# Mutations in a nanobody against a Paracoccus enoyl-CoA hydratase

## The target surface and the starting design

The surface covered by the nanobody on this Paracoccus enoyl-CoA hydratase consisted mainly of loops, with contributions from helix and strand. It mixed nonpolar side chains with polar and charged groups and exposed backbone.

Target sequence, possibly one domain of the protein: MNRTRAGLMIAVLILAACRFPTDPDHTAQSVEGGTLKVGALTPLETTDRTAVERIAAAFDADLRIIENDPHRLFAMLEEGSVQIVAGNIPEDTPFKSSVALTDPIGDLRLSGETKQRVLAVKQGENAFLIRVNRALARSAHE

Starting nanobody (VHH) sequence: QVQLQESGGGLVQAGGSLRLSCAASGNIDGGYWSGWYRQAPGKEREFVAAINPDGRTSYADSVKGRFTISRDNAKNTVYLQMNSLKPEDTAVYYCASSFWGYWGQGTQVTVSS

Residues were numbered sequentially along each chain, not by an antibody scheme. All structures were predicted, and every binding outcome was computed from them rather than measured.

In the starting model, binder Y32 and W33 of the CDR1 loop lay against target L41 to P43, with W33 also reaching target N68 to P70. Binder CDR2 met target D69, CDR3 covered target L41, P70 and F95, and framework F47 rested on target H71. This design was the first lead, and each mutant was made from and compared with the current lead.

## W33→M

Binder W33 in CDR1, which hydrogen-bonded to the backbone of target L41 and lay against target N68, D69 and P70, was replaced by methionine. Compared with the current lead, W33→M produced far looser predicted binding. The mutant could not be placed reliably on the target. A thin, flexible methionine probably replaced neither the broad indole face nor its hydrogen bond.

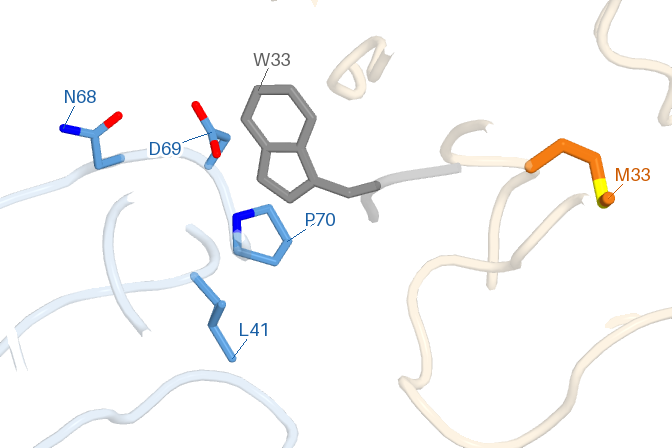
W33→M laid onto the earlier design's pose, with the old side chain in gray, the new one in orange and target L41, N68, D69 and P70 in blue. In every panel, a dashed line is a polar contact in that particular model; a bond that most other predictions lack is treated as absent in the text.

## W100→R

Binder W100 in CDR3, which rested on target L41 and F95, was changed to arginine. Against the target, this mutant was predicted to perform far worse than the current lead. Modelling yielded no dependable complex. The likely cause was the exchange of a large aromatic surface for a charged group beside two nonpolar target residues.

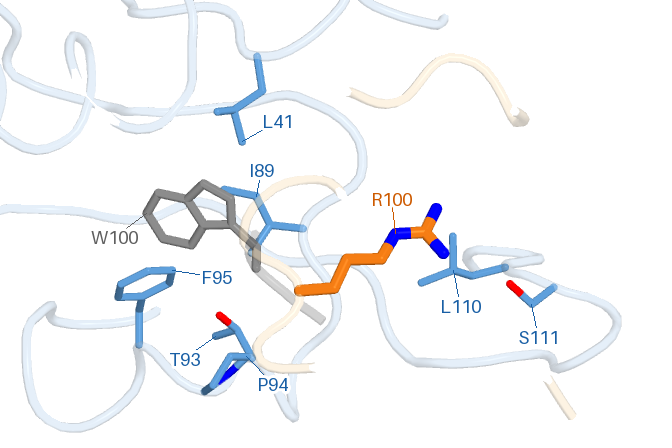
W100→R laid onto the earlier design's pose, among target residues including L41, I89, F95 and L110.

## W33→F

Phenylalanine was substituted for binder W33, which bridged the target's L41 backbone and its N68 to P70 stretch. The mutant showed greatly reduced binding in the prediction, and its position on the target was uncertain. An aromatic ring alone was apparently insufficient, since phenylalanine is smaller than tryptophan and has no side-chain hydrogen-bond donor.

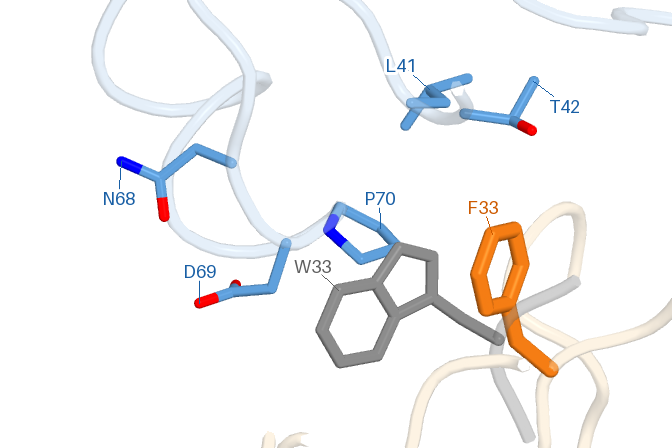
W33→F laid onto the earlier design's pose, with target L41, T42, N68, D69 and P70.

## F99→R

Binder F99 in CDR3, which leaned on target P70, was mutated to arginine. The computed effect on binding was a probable impairment, and F99 stayed in the lead.

The nanobody shifted, leaving R99 only grazing target L110. In this arrangement binder Y37 met target F95, binder E44 hydrogen-bonded to target S97, and binder A50 touched target D69. These gains did not compensate, perhaps because the long, positively charged side chain had given up the site at P70.

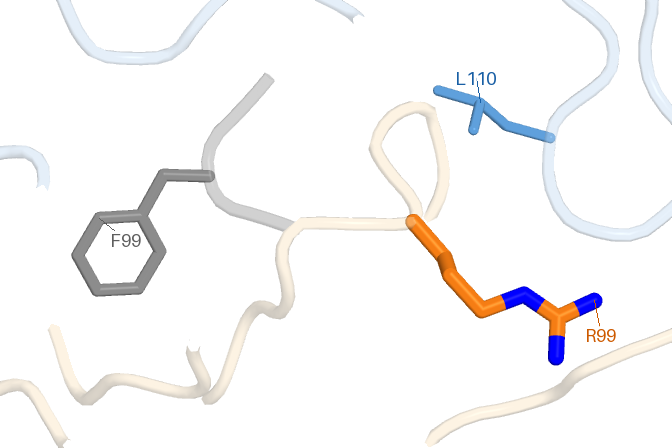
F99→R near target L110, with the old binder laid onto the new pose.

## G30→T

Binder G30 in CDR1, which had no consistent contact with the target, became threonine. Relative to the current lead, the mutation produced roughly equivalent predicted binding and was not carried forward. T30 found no regular partner either, suggesting that the loop accommodated a small side chain without profiting from it.

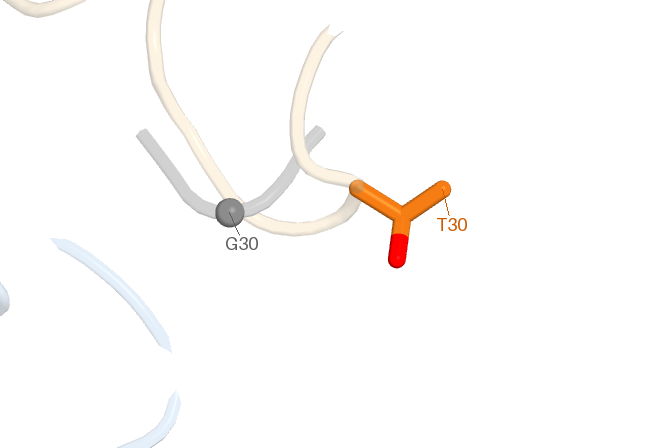
G30→T with the old binder laid onto the new pose and no target residue close enough to be drawn.

## W33→Y

Tyrosine took the place of binder W33, beside target N68, D69, P70 and the L41 backbone. The mutant performed far worse than the current lead in modelled binding, and no trustworthy binding mode emerged.

Tyrosine offers both a ring and a donor, but in a different geometry. Together with the methionine and phenylalanine results, this suggested that the site depended on the shape of the indole and the placement of its NH. W33 was retained.

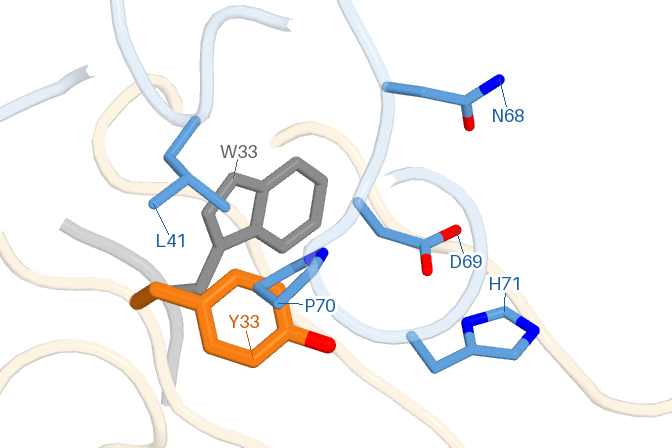
W33→Y with target L41, N68, D69, P70 and H71.

## G30→I

Binder G30, still without a steady target partner, was changed to isoleucine. The mutant showed reduced predicted binding and was set aside. I30 made no lasting contact, although binder F99 gained one with target F95. The contacts did not explain the decline, though the loop may have accepted a bulky nonpolar residue less readily than the smaller threonine.

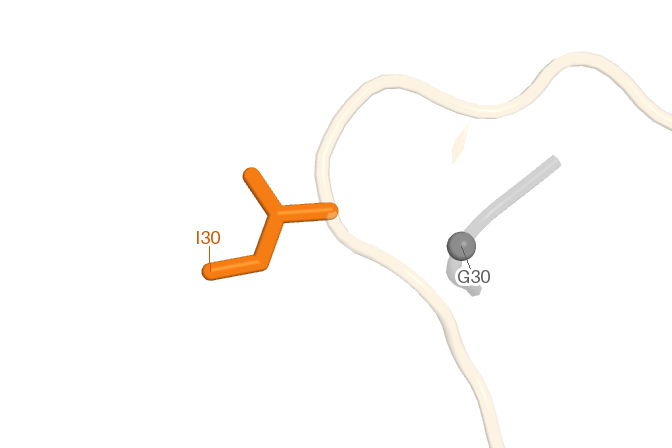
G30→I with the old binder laid onto the new pose and no target residue near enough to appear.

## S58→E

Binder S58 in CDR2, which touched and hydrogen-bonded to target D69, was replaced by glutamate. The prediction was a probable impairment of binding, so the current lead stood. E58 placed its carboxylate close to that of D69, likely turning a favorable polar contact into repulsion between negative charges.

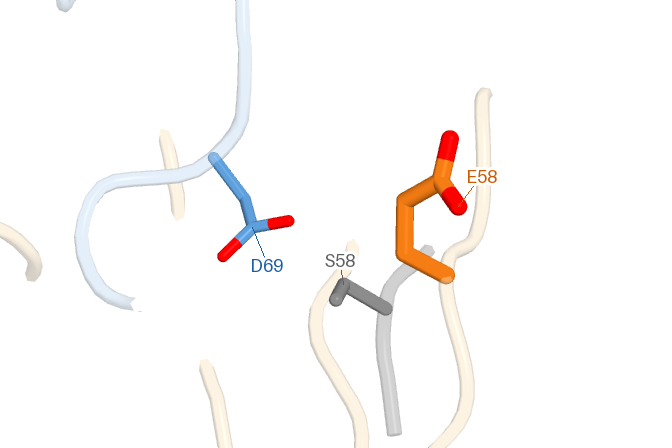
S58→E beside target D69.

## N27→F

Binder N27 in CDR1, whose backbone hydrogen-bonded to target S111, was mutated to phenylalanine. Compared with the current lead, N27→F produced looser computed binding and was not kept. The backbone bond persisted, and binder F99 gained contact with target L41, so the contacts gave no clear reason. One possibility was that the new ring sat exposed where a polar side chain was better suited.

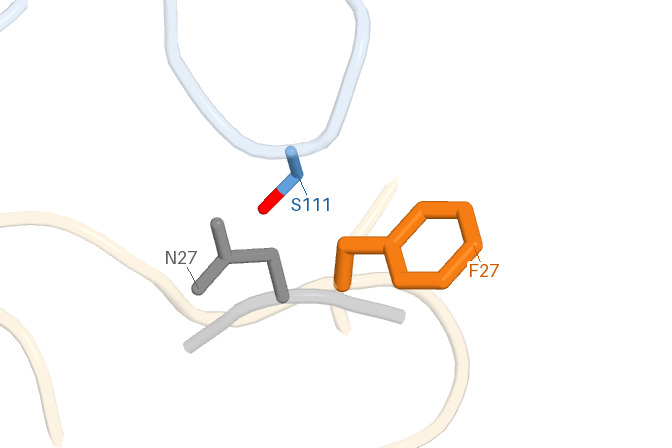
N27→F beside target S111.

## G31→L

Binder G31 in CDR1, which did not regularly touch the target, became leucine. Against the target, this mutant was predicted to perform better than the current lead, and it took over as lead.

L31 settled against target L110. Binder F99 also gained contacts with target L41 and I89, and its backbone formed a hydrogen bond to target T93. The leucine pair probably buried additional nonpolar surface, and replacing a flexible glycine may have steadied the neighboring loops.

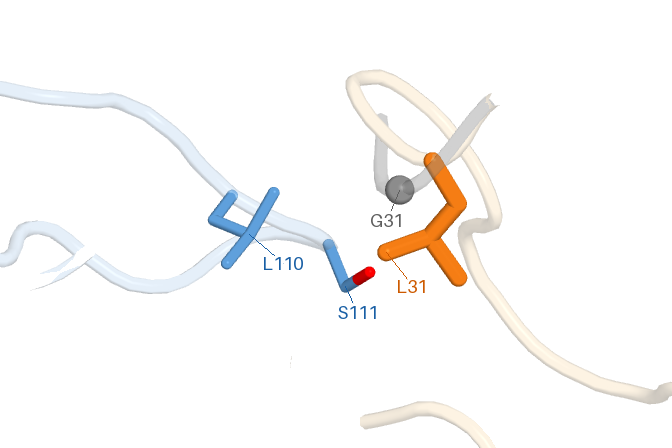
G31→L with target L110 and S111.

## S58→N

In the lead carrying L31, binder S58, the hydrogen-bond partner of target D69, was changed to asparagine. The mutant showed improved predicted binding and became the current lead.

N58 kept both the packing and the hydrogen bond with D69 and added a bond to target N68. Binder A50 came against D69, while binder Y102 lost contact with target L110. The neutral amide likely reached farther than serine without bringing the repelling charge of glutamate.

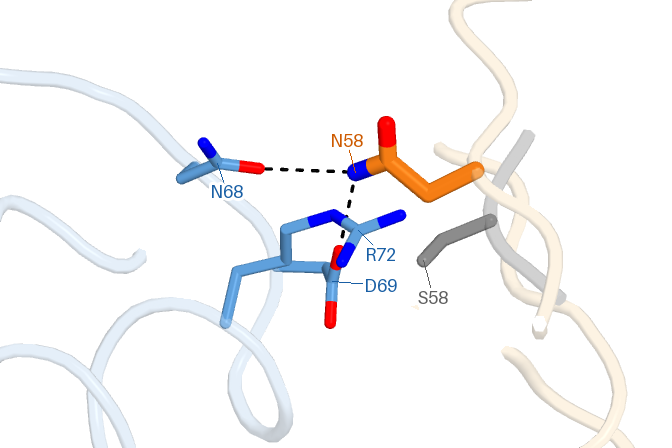
S58→N with target N68, D69 and R72.

## F99→E

Glutamate was introduced at binder F99, which in the G31→L/S58→N lead contacted target L41, P70, I89 and F95 and bonded through its backbone to target T93. In predicted binding the mutation was a probable wash, and it was not adopted.

E99 retained only the contacts with L41 and P70. Binder W100 picked up target P70 and F95, but lost target L110 and its hydrogen bond to the target N88 backbone. Unlike arginine, glutamate stayed at the site, where its methylene groups and the changed W100 contacts may have offset the loss of the ring.

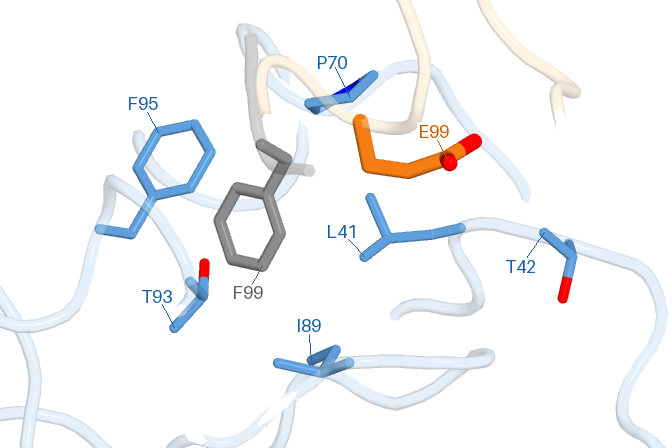
F99→E with target L41, T42, P70, I89, T93 and F95.

## R56→W

Binder R56 in CDR2, which hydrogen-bonded to the backbone of target E67, was replaced by tryptophan. Relative to the current lead, this produced much looser modelled binding, and R56 was retained.

W56 only brushed E67. Binder W33 also lost a hydrogen bond to the target N88 backbone, and binder F99 lost contact with target P70. The rigid indole probably could not reproduce the reach of arginine's donors, and the disturbance appeared to spread into the center of the interface.

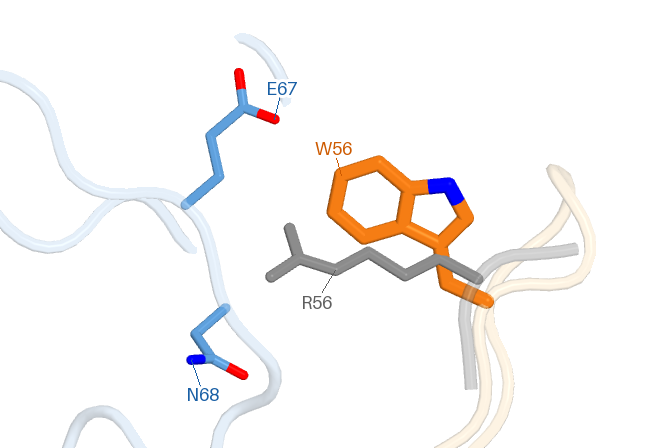
R56→W with target E67 and N68.

## D29→L

Binder D29 in CDR1, joined to target S111 by a hydrogen bond between the two backbones, was mutated to leucine. The mutant was predicted to perform far worse than the current lead and was discarded. No reliable placement on the target was found. Since leucine has the same backbone groups, that contact alone did not explain the result. The aspartate side chain may have helped to shape the loop.

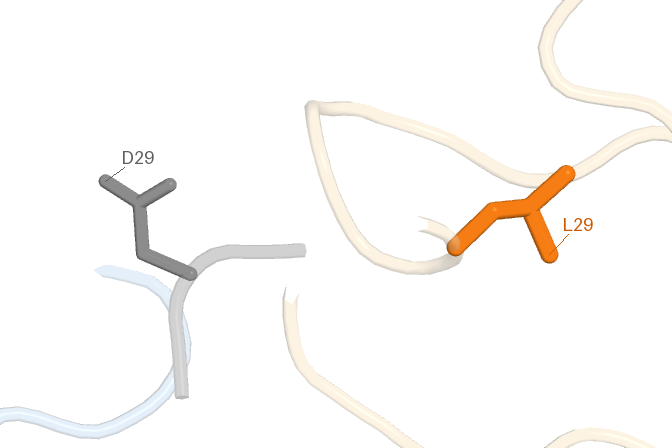
D29→L laid onto the earlier design's pose, with no target residue close enough to be drawn.

## F99→I

Isoleucine replaced binder F99, which lay among target L41, P70, I89 and F95 with its backbone bonded to target T93. The mutant showed improved computed binding and became the current lead.

I99 preserved the T93 bond and the contacts with L41, P70 and F95, while exchanging target I89 for target F74. Given that arginine had fared worse than phenylalanine and glutamate about the same, the position seemed to reward a compact nonpolar fit without requiring an aromatic ring.

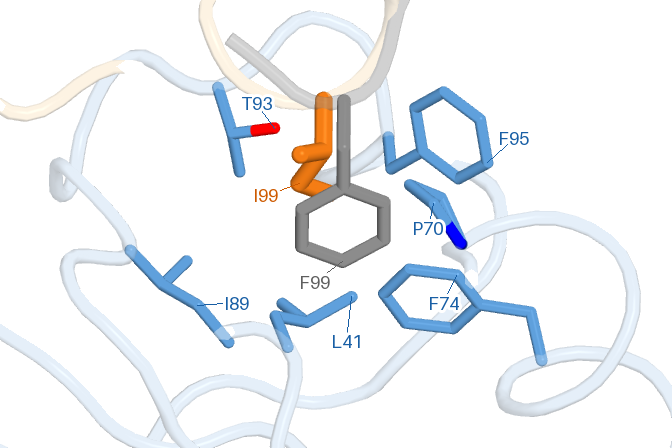
F99→I with target L41, P70, F74, I89, T93 and F95.

## G31→L/S58→N/F99→I

The best design overall carried G31→L/S58→N/F99→I. Its predicted binding was far better than that of the starting nanobody, and its interface was modelled with confidence.

Final sequence: QVQLQESGGGLVQAGGSLRLSCAASGNIDGLYWSGWYRQAPGKEREFVAAINPDGRTNYADSVKGRFTISRDNAKNTVYLQMNSLKPEDTAVYYCASSIWGYWGQGTQVTVSS

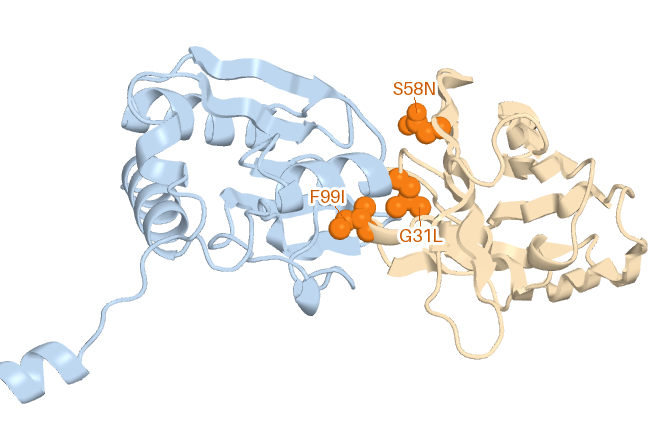
The whole final complex, with the target in pale blue, the binder in pale orange and the side chains of G31→L/S58→N/F99→I as orange spheres.

## What the predictions favored on this target

The predictions favored a nonpolar center built on binder W33, I99 and W100. Tryptophan at 33 covered target N68 to P70 and bonded to the target backbone at L41 and N68. Isoleucine at 99 fitted among target L41, P70, F74 and F95, while tryptophan at 100 spanned target L41 and L110. Leucine at binder position 31 added further packing against L110.

Around this center, the models favored polar binder residues: arginine at 56 for the target E67 backbone, a neutral amide at 58 for target N68 and D69, and the original N27 and D29, whose backbones held target S111.

They disfavored replacing binder W33, even with another aromatic residue, introducing arginine at binder positions 99 or 100, and placing a negative charge next to target D69. Bulky hydrophobic residues at binder positions 27, 29, 30 and 56 also weakened predicted binding. Added nonpolar bulk helped only where it met a nonpolar partner on the target.